Designing a minibinder against a Brassica cretica S-protein homolog

The starting design is a 93-residue minibinder that lays its second and third helices across the strands of its target, an S-protein homolog from Brassica cretica. All structures and binding outcomes here are computed predictions, not laboratory measurements.

Target sequence: MNRFSCFLFAIVLCVGLGNSKLFERNLIQFRNSLGPENVLTVFFRLNEHDQGYHHLNQGQVYDLLFWDSFFSNKAYCALWQGNGRQKYHAYFLAYKTGGRHFDKKNFWDCREDGIYFTHGKEIPKLENRWIPF

Starting design: DKEEIEILISTLESLSKSMSNILKILENSDKVDKDLVDQFNSLAYSSLETVEILEEAAPDDKKVKKIIKKEKKGSTKKMDTLFKILDKDEEKQ

Co-folded model of the target and the binder:
């Protein structure tokens, strides 16, 4: 391998290693960590990409992998749950590009006592509470 | 039962109208009324439940299938409108 070929190989390797996060898609995940037989219903819309309604059984997840849009980089969600007479909902900003609180991996863990958020490998934080309806 | 199906369809139409009326109020308000957003989300859930009941009651009825398709599309559009209202309110803050 001559010097020119080694140089090109080293550049390609450095670009690949140095830019791995740049080519990784963003993840938004919703997890049903509620009690038995408590279905989590999720409505989620990222910019103009209609994701519709999703019904998650206990322990199930809904994953959305996406690239950031140039013009619209926000996603709101609405959540519903309840397996008895009392029902609960919540709504909040689930993702925003450029925010310090969001990263490549964004996890919304829906528990009985509230909705916990984790980005990357950080410790989950209680970010939203259920509203009875 | 044909009568039951017609009641469910009428219920969907009433829920859709109520949701649209709430969106009109929210669009014309300077501040987002959180109680109206909560009411909207309650109606949206009731609409999803009504659609499920209709799908179980008349799975092969072509008229019911068209109504359900229209309502799912309309519900998604109404939720998108709500989120645009919420986004505008956040920008004012």

Helix 2 meets an aromatic surface formed by target Y53, W80, H89, Y91 and F133. Helix 3 covers target F43 and Y76 and pairs acidic side chains with target R45 and K74. Each mutant is compared with the parent sequence, the best design so far, which changes only when a mutant scores above it.

Replacing V with A at position 37 and Y with E at position 45 gives a far poorer predicted binder. V37 rests on target Y91, and Y45 on target W80, K87 and F133, but the mutant cannot be placed reliably. Lost nonpolar surface or the added charge could be responsible.

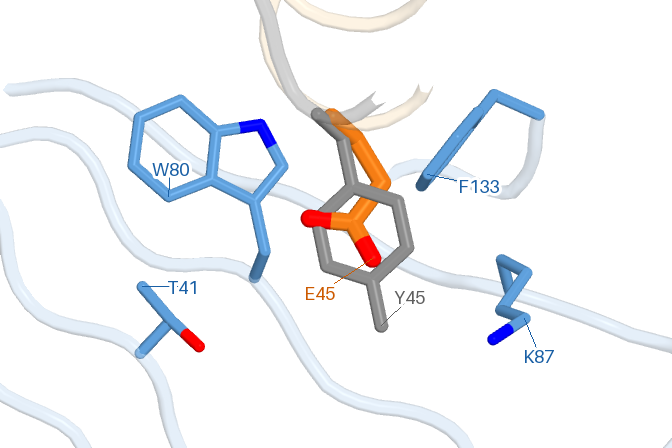
Y to E at position 45, with the old side chain gray, the new one orange, and target W80, K87 and F133 blue. Throughout, dashed lines are the polar contacts of just the one model drawn; the text follows the consensus of the predictions, so the two can differ.

A mutant with F to W at position 83 and D to W at position 87 scores far below the parent sequence. F83 fits against target F43, Y76 and C77, while D87 forms a salt bridge with target K74. The new arrangement is uncertain, so crowding and the lost charge are only possible causes.

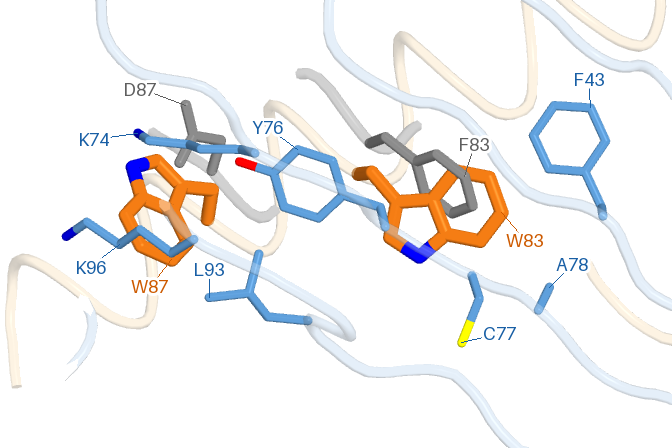
F to W at position 83 and D to W at position 87, near target F43, K74 and Y76.

Together, D to E at position 38 and L to V at position 48 are expected to hurt greatly. The original residues touch target H89 and Y53, respectively. Although both replacements are conservative, no dependable complex emerges to explain the loss.

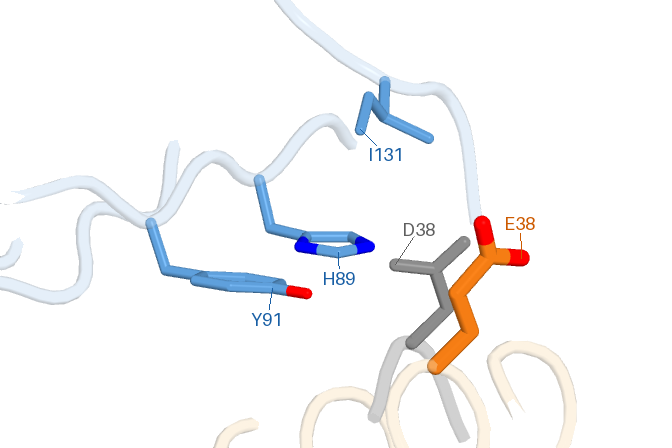
D to E at position 38, near target H89, Y91 and I131.

With A to D at position 44, the design is a better predicted binder. Alanine only grazes target Y53 and W80, whereas aspartate lies against both and hydrogen-bonds to the tyrosine, a plausible source of the gain in this background. Binder S75 loses its own bond to that tyrosine, while binder K84 gains a salt bridge to target E48. D44 is carried forward.

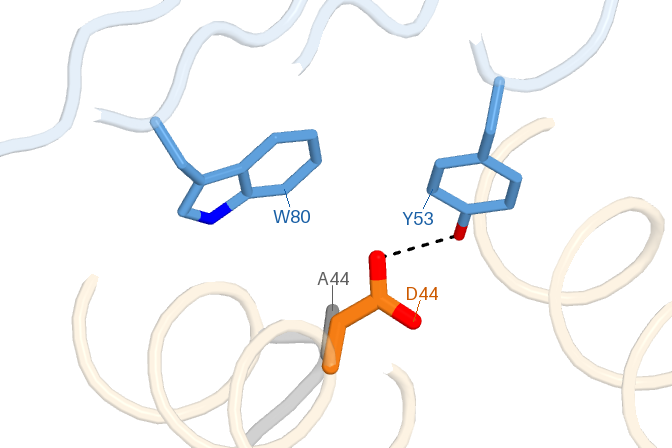
A to D at position 44, beside target Y53 and W80.

Combining T to M at position 76 with M to F at position 79 scores far below the new parent sequence. T76 contacts target F43 and D50, and M79 spans target F43 and W80. Bulkier side chains may not fit here, though the mutant's placement is too doubtful to tell.

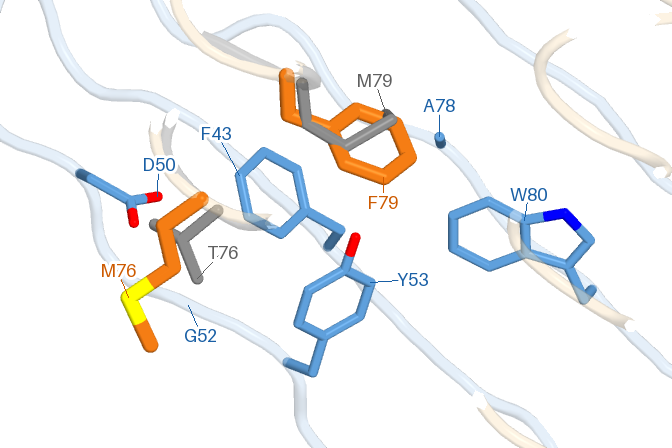
T to M at position 76 and M to F at position 79, laid onto the parent's pose near target F43, D50 and W80.

L to A at position 48 with K to M at position 84 makes a much poorer predicted binder, with no clear docking arrangement. The pair shortens the leucine that reaches target Y53 and removes the charge that pairs with target E48. Their effects cannot be separated here.

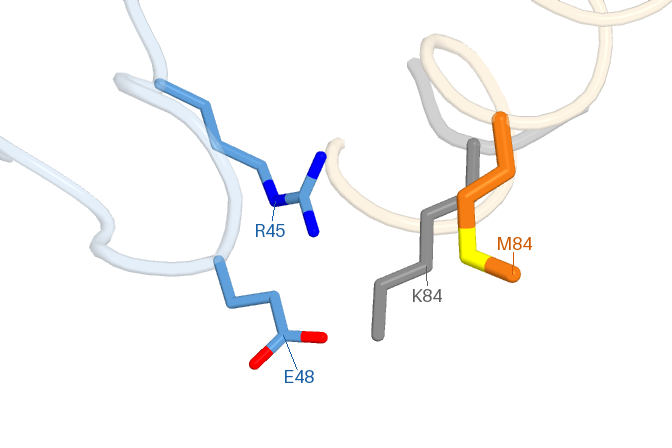
K to M at position 84, near target R45 and E48.

Changing D to A at position 44 and Y to G at position 45 leaves predicted binding about the same. A44 keeps contact with target W80 but loses the bond to target Y53, and glycine gives up nearly all the packing of binder Y45. New hydrogen bonds from binder D38 and S42 to target Y91 and H89 may compensate. Neither replacement is kept.

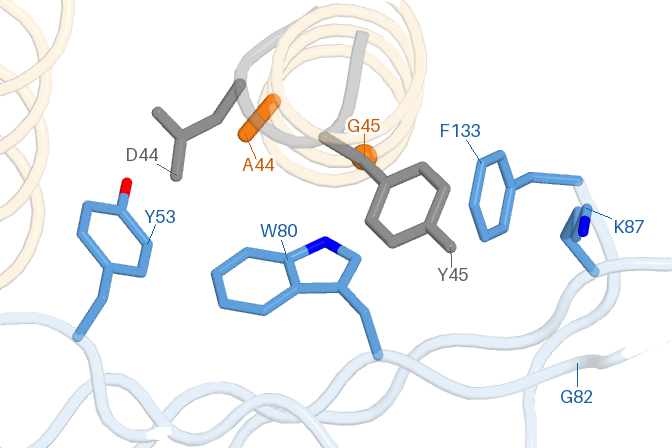
D to A at position 44 and Y to G at position 45, near target Y53, W80 and F133.

M to A at position 79 plus F to W at position 83 is expected to hurt badly. Both original side chains cover target F43, and F83 also reaches target Y76, C77 and A78. One replacement may leave a hollow while the other crowds its neighbors, but there is no trustworthy structure to confirm this.

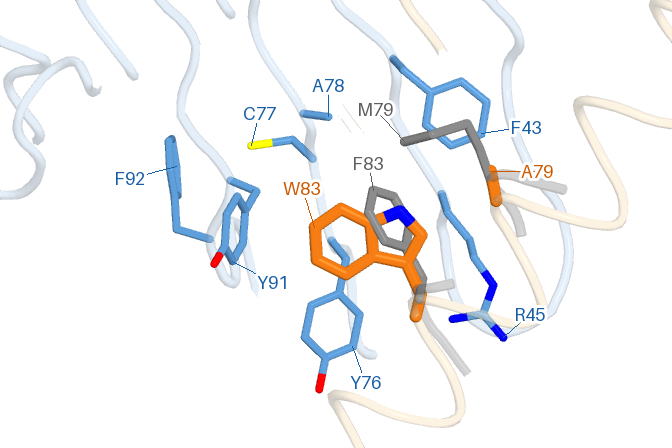
M to A at position 79 and F to W at position 83, near target F43, Y76 and A78.

On its own, T to S at position 76 scores below the parent sequence. Threonine sits against target F43 and D50, which serine, one methyl group smaller, only brushes. Binder N41 also loses its packing against target W80, suggesting a looser fit in this background.

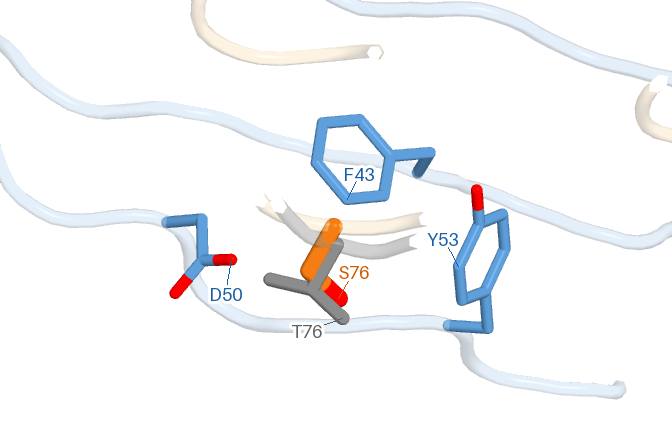
T to S at position 76, near target F43, D50 and Y53.

N to M at position 41 with K to S at position 84 yields a far better predicted binder. M41 keeps the backbone hydrogen bond to target W80 and the packing against target W80 and H89, and it adds target A78 and Y91. A flexible, nonpolar chain suits such ring-lined surroundings. S84 makes no lasting contact, giving up the salt bridge to target E48 but also removing a positive charge beside target R45. Better packing and less repulsion may both contribute, and both replacements enter the parent sequence.

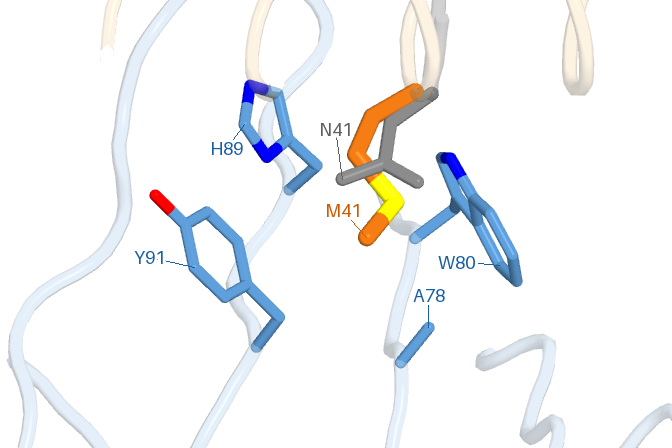
N to M at position 41, among target A78, W80, H89 and Y91.

The mutant carrying M to R at position 79 and E to K at position 90 scores far below this parent. R79 gains a salt bridge to target D50 and a hydrogen bond to target Y53 but leaves target A78 and W80. K90 loses the hydrogen bond to target Y76. The new polar contacts apparently cannot repay these losses.

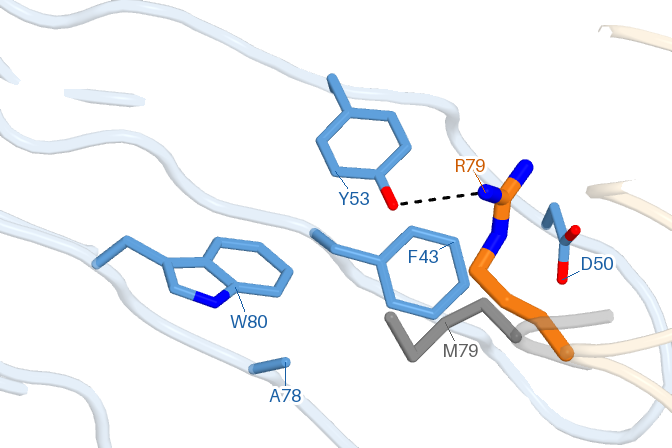
M to R at position 79, near target F43, D50, Y53 and W80.

Introducing D to L at position 87 and E to W at position 91 is expected to hurt. Both acids form salt bridges with target K74. Leucine still lies against target K74 and Y76, and tryptophan hardly reaches the lysine, so nonpolar contact seems a poor substitute for charge pairing here.

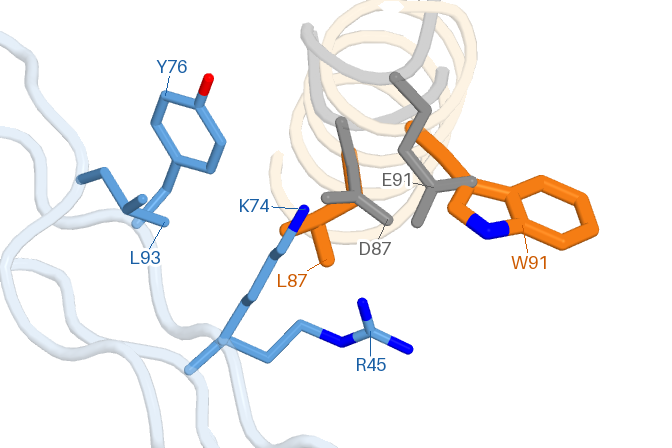
D to L at position 87 and E to W at position 91, near target K74 and Y76.

In the current parent sequence, T to S at position 76 makes little predicted difference. Serine now holds the contact with target F43, which may explain why it costs less than before, although binder E91 loses its salt bridge to target K74. Threonine stays.

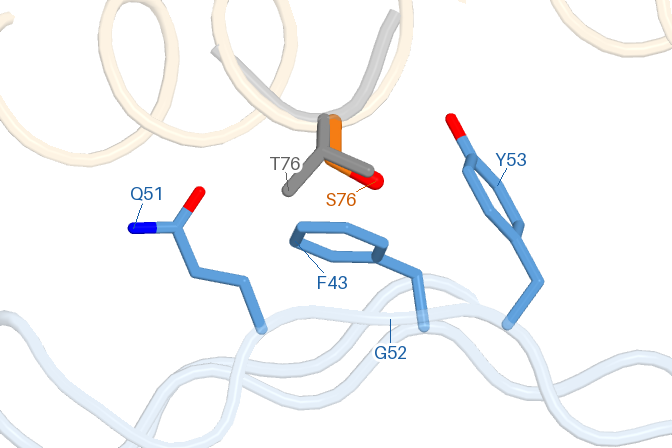
T to S at position 76, near target F43, Q51 and Y53.

With L to F at position 48 and M to E at position 79, the mutant scores far below the parent sequence. L48 leans on target Y53, and M79 nestles among target F43, A78 and W80. Burying a charge in that nonpolar patch is probably costly, and the larger ring at position 48 may fit badly, but the mutant's position on the target is too uncertain to check either idea.

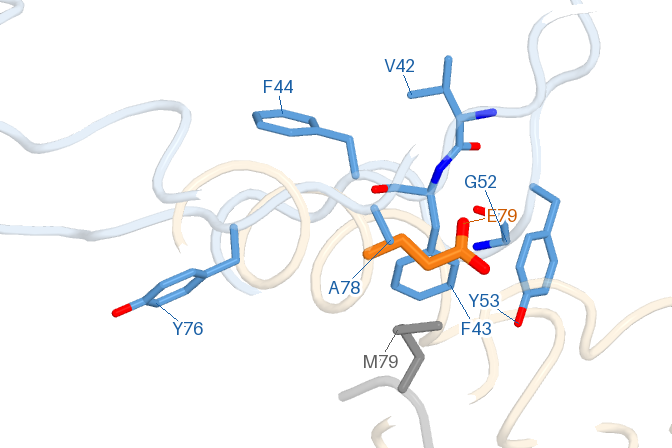
M to E at position 79, laid onto the parent's pose near target F43, Y53 and A78.

D to M at position 38 produces a far poorer predicted binder. Methionine keeps aspartate's contact with target H89 and adds target I131, so the contacts do not explain the drop.

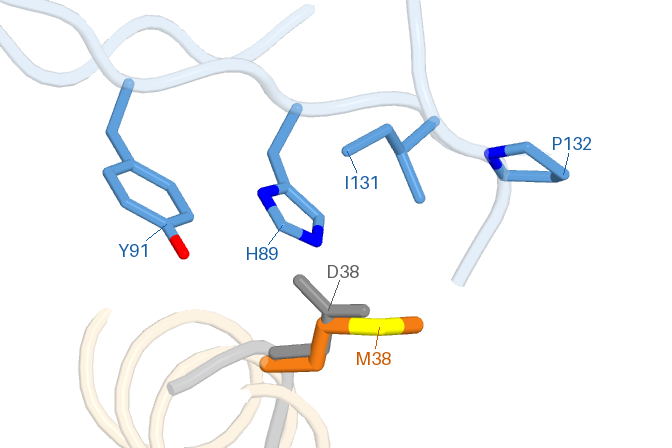
D to M at position 38, near target H89, Y91 and I131.

Pairing Y to D at position 45 with L to I at position 48 is expected to hurt severely. D45 still touches target W80 and F133 and forms a salt bridge with target K87, as binder E49 now does too. Isoleucine, like leucine, meets target Y53. The contacts show no obvious loss, though an acid beside aromatic rings, or a beta-branched residue in the helix, may carry a cost.

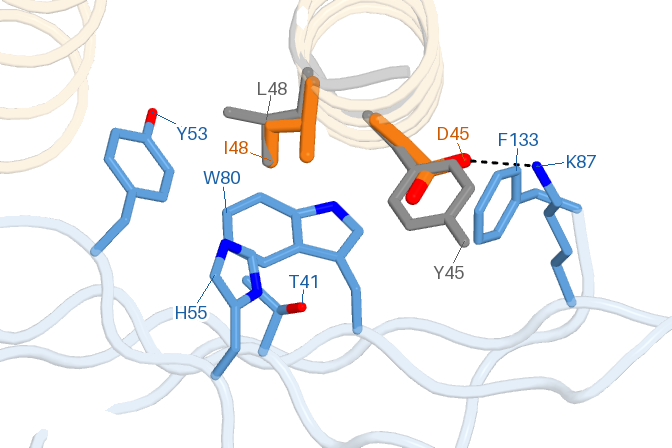
Y to D at position 45 and L to I at position 48, near target Y53, W80, K87 and F133.

A mutant with E to D at position 49 and E to R at position 91 scores about level with the parent sequence, and neither replacement is kept. E49 only skims target K87, and the shorter aspartate has no regular partner. R91 gives up the salt bridge to target K74, which seems dispensable, perhaps because binder D87 also pairs with that lysine.

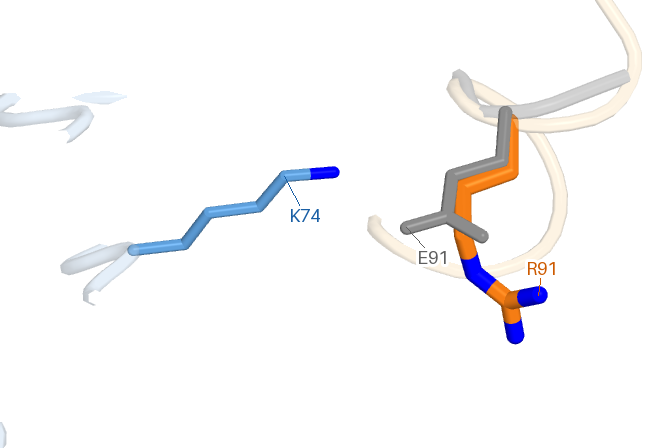
E to R at position 91, near target K74.

K to W at position 34 leaves predicted binding essentially unchanged. Tryptophan settles against target Y91, which lysine scarcely reaches, and binder D38 gains a hydrogen bond to the same tyrosine. However, binder M41 and L86 lose their packing against target W80 and Y91, respectively, so gains and losses may cancel. Lysine stays.

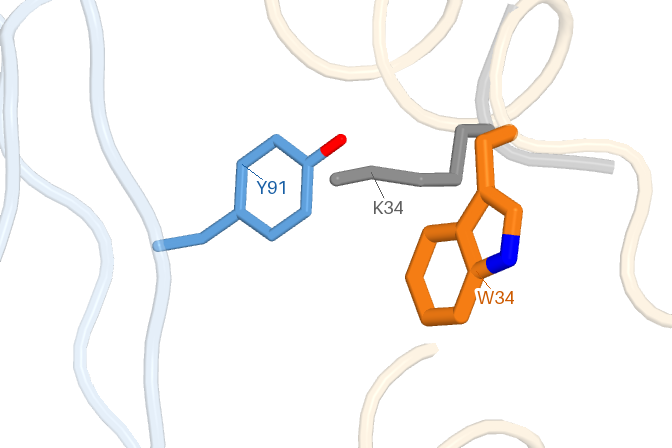
K to W at position 34, beside target Y91.

Making D to A at position 44 together with E to D at position 49 gives a better predicted binder. A44 loses the hydrogen bond to target Y53 and only grazes target W80, while D49 lacks even the faint contact of E49 with target K87. The gain may arise on helix 3, where binder S75 recovers its bond to target Y53, and binder T76 now touches target R45 and hydrogen-bonds to the backbone of target Q51. Neither replacement can be credited alone, but the value of D44 appears to depend on the surrounding sequence. Both are kept.

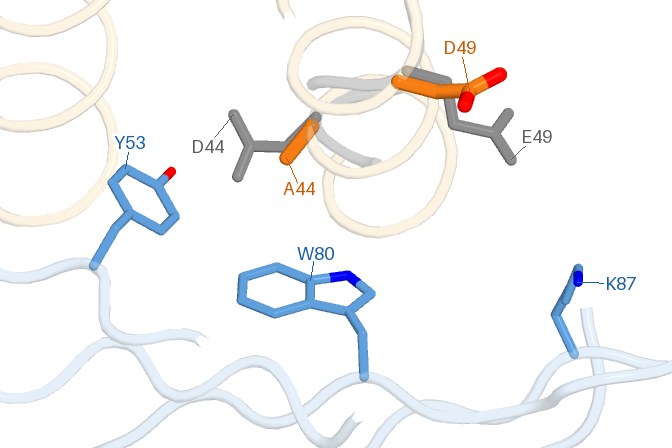
D to A at position 44 and E to D at position 49, near target Y53, W80 and K87.

This mutant is the best design overall, a far better predicted binder than the start, with a confidently modelled interface. Its net replacements are N to M at position 41, E to D at position 49 and K to S at position 84.

Final design: DKEEIEILISTLESLSKSMSNILKILENSDKVDKDLVDQFMSLAYSSLDTVEILEEAAPDDKKVKKIIKKEKKGSTKKMDTLFSILDKDEEKQ

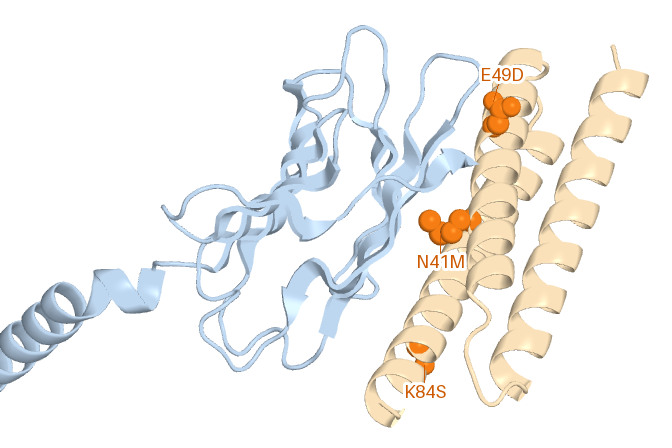
The whole final complex, with the target pale blue, the binder pale orange and the side chains that differ from the start as orange spheres.

The predictions favor a binder that covers this target's aromatic face with nonpolar side chains of closely matched size. On helix 2, M41 sits among target A78, W80, H89 and Y91, flanked by V37 on target Y91 and L48 on target Y53. On helix 3, M79 spans target F43 and W80, and F83 covers target F43, Y76, C77 and A78. Every mutant that alters L48, M79 or F83 scores far lower, though each carries a second replacement, so these are best left alone. Binder Y45 lies on target W80, K87 and F133; glycine is tolerated there in one pairing, whereas both mutants with an acid fare badly.

Around this core, the predictions favor aspartate at position 38 beside target H89, small hydroxyl-bearing residues at positions 75 and 76, with threonine the safer choice at 76, and acids at positions 80, 87 and 90 to meet target R45, K74 and Y76. Positions 34, 49 and 91 appear more forgiving. The changes to avoid are a charge at position 79, tryptophan at 83, a longer side chain at 38, and removing the acids at 87 and 91 together.